The starting design is a 126-residue nanobody against a type II toxin-antitoxin system VapC family toxin from Acidocella sp.

Target sequence: MVLLDTPSLLWWINRDNKLSPRALGAIEAERPGGEIIVSTLSAYQIARWVHEGRLELSMSPADWFARLQAAPEITLAPIDAPLALQAAPLPLAHAAARLLIAQARRLNCPLITQNPALAGAGLAKIIW

Starting sequence: QVQLVESGGGLVQAGDSLRLSCAASGRDPNIAVAGWFRQALGKEREFVAVIVLRSGRLYYTDSVKGRFTISRDNAKNTVYLQMNSLKPEDTAVYYCARIAGIWSREDLSPDKVNYWGQGTQVTVSS

This is the structural model for those sequences.
Amino acid sequence: MVLLDTPSLLWWINRDNKLSPRALGAIEAERPGGEIIVSTLSAYQIARWVHEGRLELSMSPADWFARLQAAPEITLAPIDAPLALQAAPLPLAHAAARLLIAQARRLNCPLITQNPALAGAGLAKIIW
Amino acid sequence: QVQLVESGGGLVQAGDSLRLSCAASGRDPNIAVAGWFRQALGKEREFVAVIVLRSGRLYYTDSVKGRFTISRDNAKNTVYLQMNSLKPEDTAVYYCARIAGIWSREDLSPDKVNYWGQGTQVTVSS
């Protein structure tokens, strides 16, 4: 299984060439097993970016995410209180980064991210 | 699949106005953004104006702000570009565009456009 950060998810869905070939290959390898993992944090981030005018979709964020989670290749990973408590002490500047790393650790899977702060931290396995 | 047909181009003098129209036929439910690009002779195709179809947000390149207005008529599936106070530097082929899927206003590259019209010439003489 692989866990996607929100930019990687959006680039993958949109077939954007900003997604590295190694990241694309790792994501596509998990398609048959339905083990492309998307955090519920991504629902919050997508809705927030649309609200701010940083991201535009053809439909509401709620409808967009409902279609995403109905896809057979996608598995949602919820954020719960134990995960939040595990994330809080991580030595990262941003809450979203702490939660995502904690989630990758709980799942014992690689995180797909271009974020250099996460790639350099040594806190989880990163694919890019 | 969507087909786009531009109209309203022509030869005008500096200070004149033109209104371009872009009628769309066919369907793609993933279209998020509609707009106009232009290509002057010997230059790359550049962003002019877009409208985000869900929100109605408008974005313009700096050189046309205050002079150009993008609008739409959803009943006719048509997007317009009202071009006022035209300048010789506005001379270009104007292309209607549609962008499907996910779009960011930070990415104004023509490479993100999924559907193009054939273009309409606008020529502004001094």

Nothing here is measured: every structure and outcome is a computed prediction. Numbering is sequential along each chain, not by an antibody scheme.

The binder sits along the target's Leu55–Leu57 strand. In CDR3, Trp103 pairs backbones with target Glu56, and Ile102 lies among target Leu10, Ile13, Asn14, Leu55, Leu57 and Trp64. CDR2 also reaches target Glu56, while CDR1 rests against target Ser58. Each step changes the parent sequence, meaning the best design so far.

## Step 1: R54Y+W103H

Binder Arg54 touches target Met59 and Ser60 and hydrogen-bonds to the Met59 backbone; Trp103 lies against target Glu56. For this variant, we'd expect binding to be weaker than the parent's. No reliable pose emerges, so contacts cannot tell us which change is responsible.

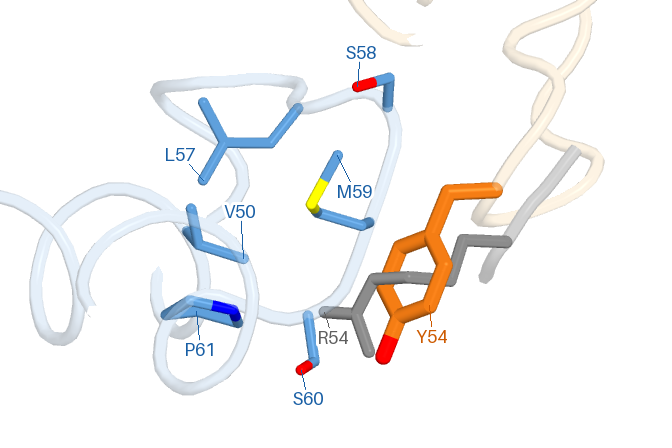
R54Y near target Met59, Ser60 and Pro61, with the old side chain gray, the new one orange and target residues blue. Only one of the repeated predictions is pictured each time, with dashes for its possible hydrogen bonds; some don't hold up in repeat predictions, and the text doesn't count them.

## Step 2: A32L+A100P

Binder Ala32 rests on target Ser58, and Ala100 grazes target Asn14. Applied to this binder, the pair is predicted to be detrimental to binding. Its placement is uncertain. Leucine may crowd the interface, or proline may distort CDR3.

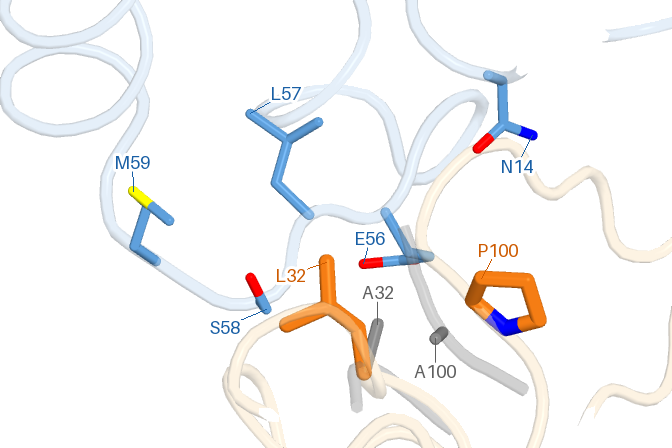
A32L+A100P laid onto the parent's pose, near target Asn14, Leu57 and Ser58.

## Step 3: S104F

Binder Ser104 hydrogen-bonds to the backbone of target Arg54. Benchmarked against the parent sequence, S104F ranks higher for predicted binding and is carried forward.

The ring meets target Leu10, Trp11 and Leu55, while binder Arg105 gains a backbone bond to target Arg54. Covering this hydrophobic patch while a neighbor takes up the hydrogen bonding probably explains the gain.

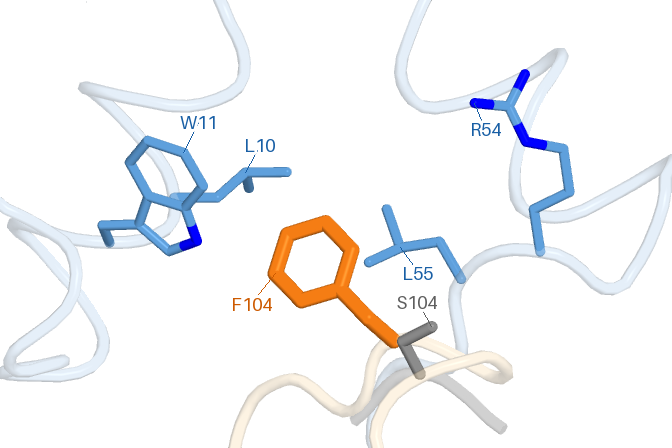
S104F with target Leu10, Trp11, Arg54 and Leu55.

## Step 4: F104I

Binder Phe104 covers target Leu10, Trp11 and Leu55. Status of F104I: predicted affinity greatly diminished versus the parent. The variant has no dependable pose. Hydrophobicity alone seems insufficient, perhaps because a shorter, branched side chain cannot fit as the flat ring does.

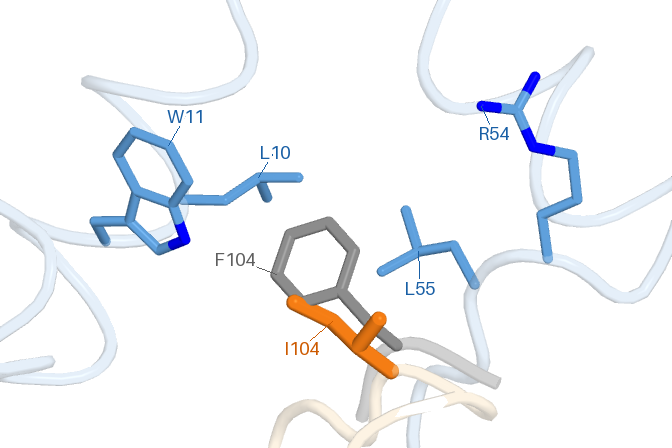
F104I with target Leu10, Trp11, Arg54 and Leu55.

## Step 5: R105Y

Binder Arg105 lies against target Arg54, their backbones hydrogen-bonded. The call on R105Y: much worse predicted binding. With no trustworthy pose, the cause is unclear, though a rigid ring may fit poorly where the backbones meet.

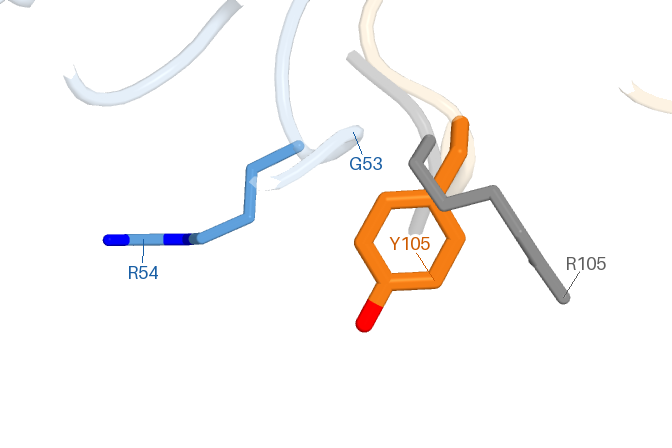
R105Y beside target Gly53 and Arg54.

## Step 6: G101R

Binder Gly101 only brushes target Asn14, Glu56, Leu57 and Ser58. The way I read the prediction, G101R is a large loss for binding. The complex is poorly defined. Arginine may lack room, or the loop may need glycine's backbone freedom.

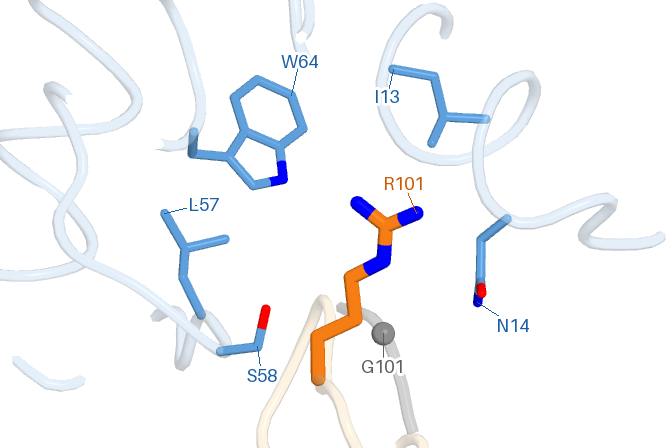
G101R among target Ile13, Asn14, Leu57, Ser58 and Trp64.

## Step 7: N30D

Binder Asn30 makes slight contact with target Ser58 and Met59. For N30D, we'd expect binding on par with the parent's. Asp30 hydrogen-bonds to target Ser58, but this may merely replace a bond to water. The change is not kept.

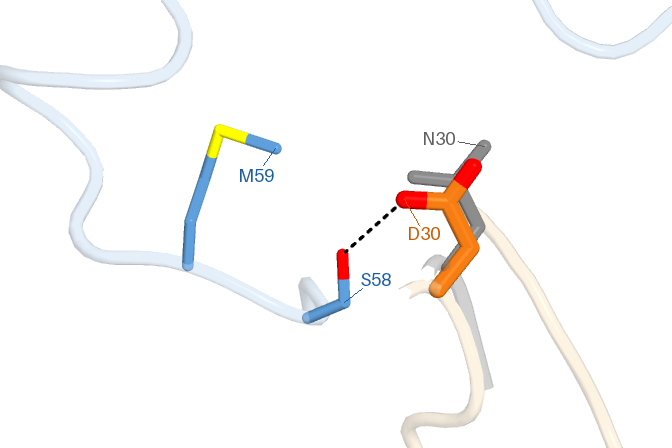
N30D beside target Ser58 and Met59.

## Step 8: P29L+A100V

Binder Pro29 skims target Ser58, as Ala100 does target Asn14. Together, these changes are predicted to be detrimental to binding.

Both new residues remain marginal contacts. Binder Gly101 gains a backbone bond to target Ser58, while Phe104 loses target Trp11. The loops may shift, but these contacts do not clearly explain the decline.

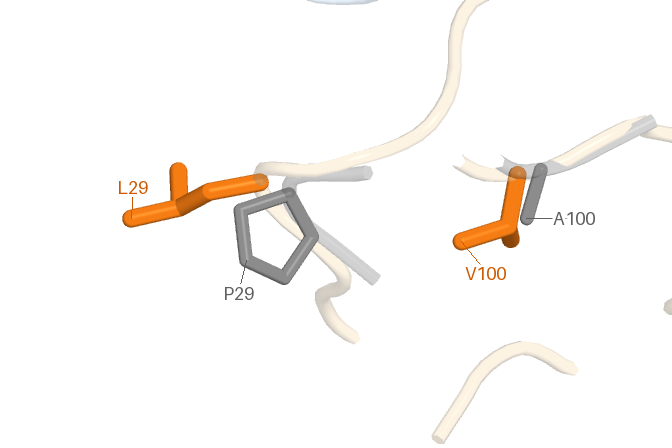
P29L+A100V, with no target residue close enough to draw.

## Step 9: I102M+K112E

Binder Ile102 fills the hydrophobic site around target Leu10 and Leu55. Binder Lys112 forms a salt bridge with target Asp16 but sits near target Lys18. Against the parent sequence, this variant ranks lower for predicted binding.

Met102 gains target Trp11 but loses Ile13, Leu57, Trp64 and the bond to Asn14. Glu112 pairs with target Lys18 and sits near Asp16, trading one repulsion for another. Binder Arg57 also loses its bonds to the target Val50 and His51 backbones. Either change could be responsible.

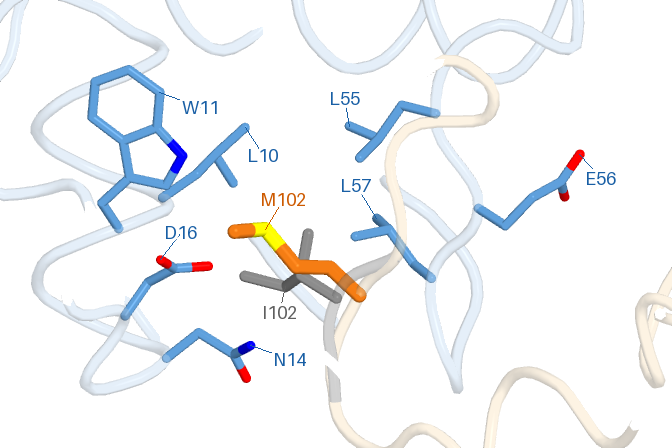
I102M among target Leu10, Trp11, Asn14, Leu55 and Leu57.

## Step 10: V52A

Binder Val52, in CDR2, touches target Glu56. Status of V52A: predicted affinity greatly improved over the parent, so it joins S104F in the parent sequence.

Ala52 keeps the contact, and binder Ser55 and Tyr59 now both hydrogen-bond to target Glu56. Binder Ala32 also reaches target Leu57. The smaller side chain probably lets the glutamate settle among polar partners.

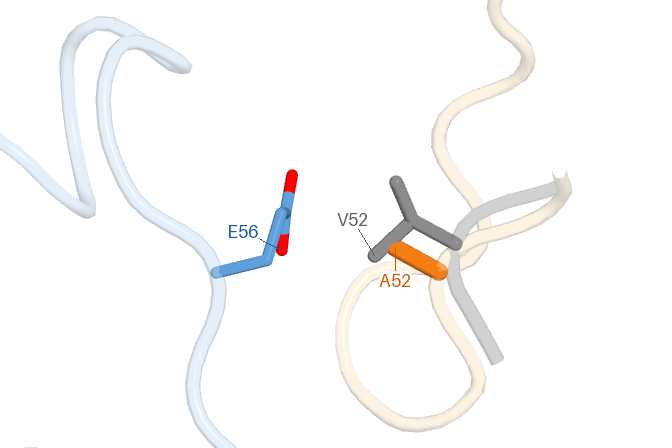
V52A beside target Glu56.

## Step 11: I102F+R105S

Binder Ile102 sits between the target's helix and strand, and Arg105 leans on target Arg54. The call on this pair: better predicted binding. Both changes are carried forward.

Phe102 contacts target Leu10, Trp11, Asn14 and Leu55, while binder Phe104 trades target Trp11 for Trp49. Ser105 keeps the backbone bond to target Arg54 and adds a bond to the Gly53 backbone; binder Gly101 bonds to target Ser58. Aromatic packing and added hydrogen bonding may both help, but their contributions cannot be separated.

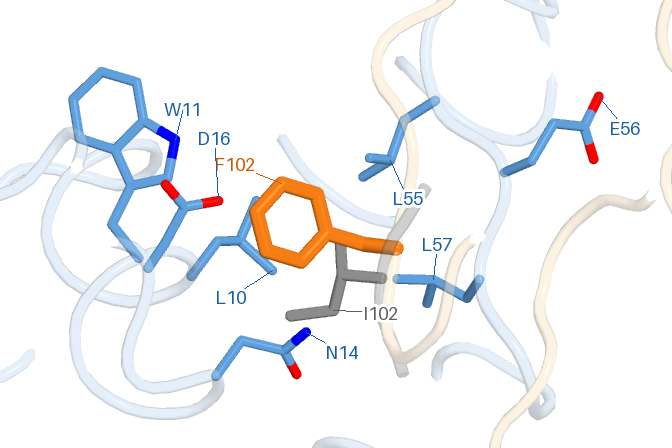
I102F among target Leu10, Trp11, Asn14 and Leu55.

## Step 12: A32S+D107F

Binder Ala32 touches target Leu57 and Ser58, and Asp107 forms a salt bridge with target Lys18. As I see it, the pair is a large predicted loss for binding.

Ser32 keeps its neighbors, but Phe107 finds no stable partner, and binder Val33 and Tyr59 no longer pack against target Glu56. The lost salt bridge is a plausible cause, though serine may contribute.

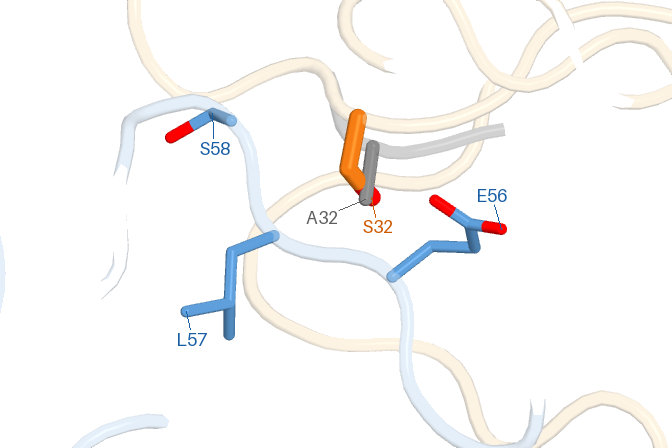
A32S beside target Glu56, Leu57 and Ser58.

## Step 13: A52H+D107E

Binder Ala52 adjoins target Glu56, and Asp107 pairs with target Lys18. For this variant, we'd expect much weaker binding than the parent's. No convincing pose is found. Glutamate preserves the charge, so crowding by histidine seems the likelier cause, although neither change is tested alone.

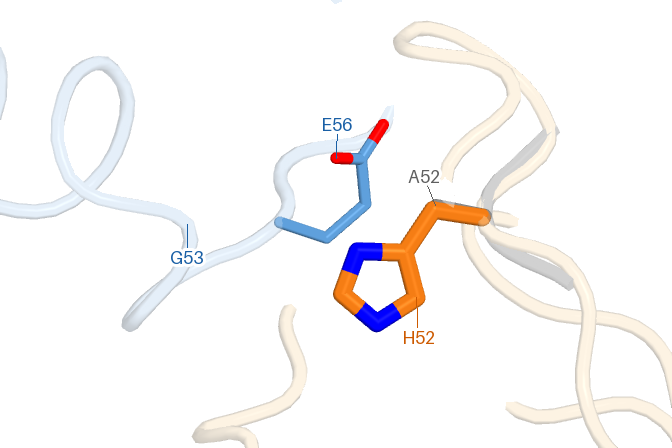
A52H near target Gly53 and Glu56.

## Step 14: F104D

Binder Phe104 now lies against target Leu10, Trp49 and Leu55. Applied to this binder, F104D is predicted to be detrimental to binding. Asp104 forms a salt bridge with target Arg54, which apparently cannot repay the lost hydrophobic packing.

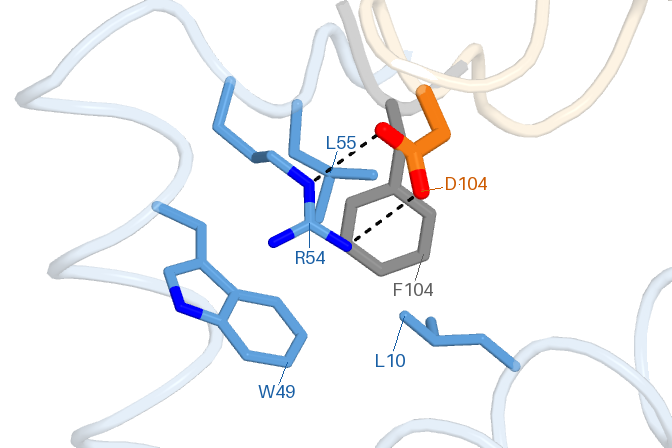
F104D with target Leu10, Trp49, Arg54 and Leu55.

## Step 15: A32V

Binder Ala32 rests against target Leu57 and Ser58. Benchmarked against the parent sequence, A32V ranks about equally for predicted binding and is not kept. Val32 additionally reaches target Glu56, but binder Asn30 and Gly101 lose their hydrogen bonds to target Ser58. These effects may cancel.

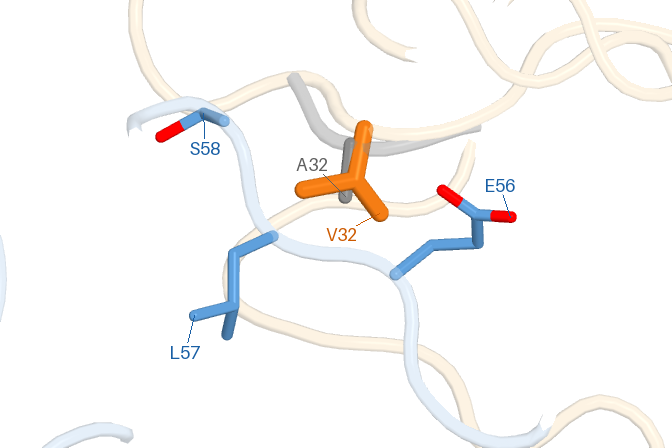
A32V beside target Glu56, Leu57 and Ser58.

## The resulting design

The best design carries V52A+I102F+S104F+R105S. It has a confidently modelled interface and is predicted to bind far better than the start.

Final sequence: QVQLVESGGGLVQAGDSLRLSCAASGRDPNIAVAGWFRQALGKEREFVAVIALRSGRLYYTDSVKGRFTISRDNAKNTVYLQMNSLKPEDTAVYYCARIAGFWFSEDLSPDKVNYWGQGTQVTVSS

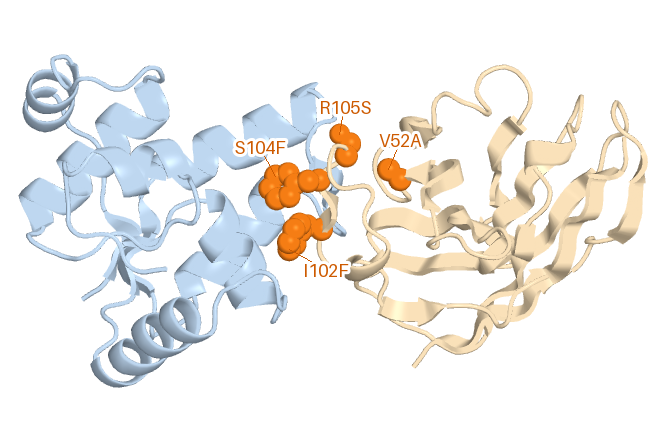
The final complex, with the target pale blue, the binder pale orange and the changed side chains as orange spheres.

The predictions favor a binder that covers the target's Leu10, Trp11, Trp49 and Leu55 patch with aromatic rings. Phenylalanine is best supported at binder position 104, and is favored at 102 in combination with Ser105. Between and beside the rings, binder Gly101, Trp103 and Ser105 pair backbones with target Ser58, Glu56 and Arg54.

They also favor a small residue at binder position 52, with Ser55, Arg57 and Tyr59 supplying polar partners for target Glu56. Binder Asp107 and Lys112 match the charges of target Lys18 and Asp16, while Asp30 and Val32 are tolerated without predicted gain.

The predictions argue against isoleucine or aspartate at binder position 104, arginine at 101, tyrosine at 105 and, probably, added bulk at 52. A new hydrogen bond or salt bridge does not by itself promise better predicted binding, particularly when it costs aromatic packing.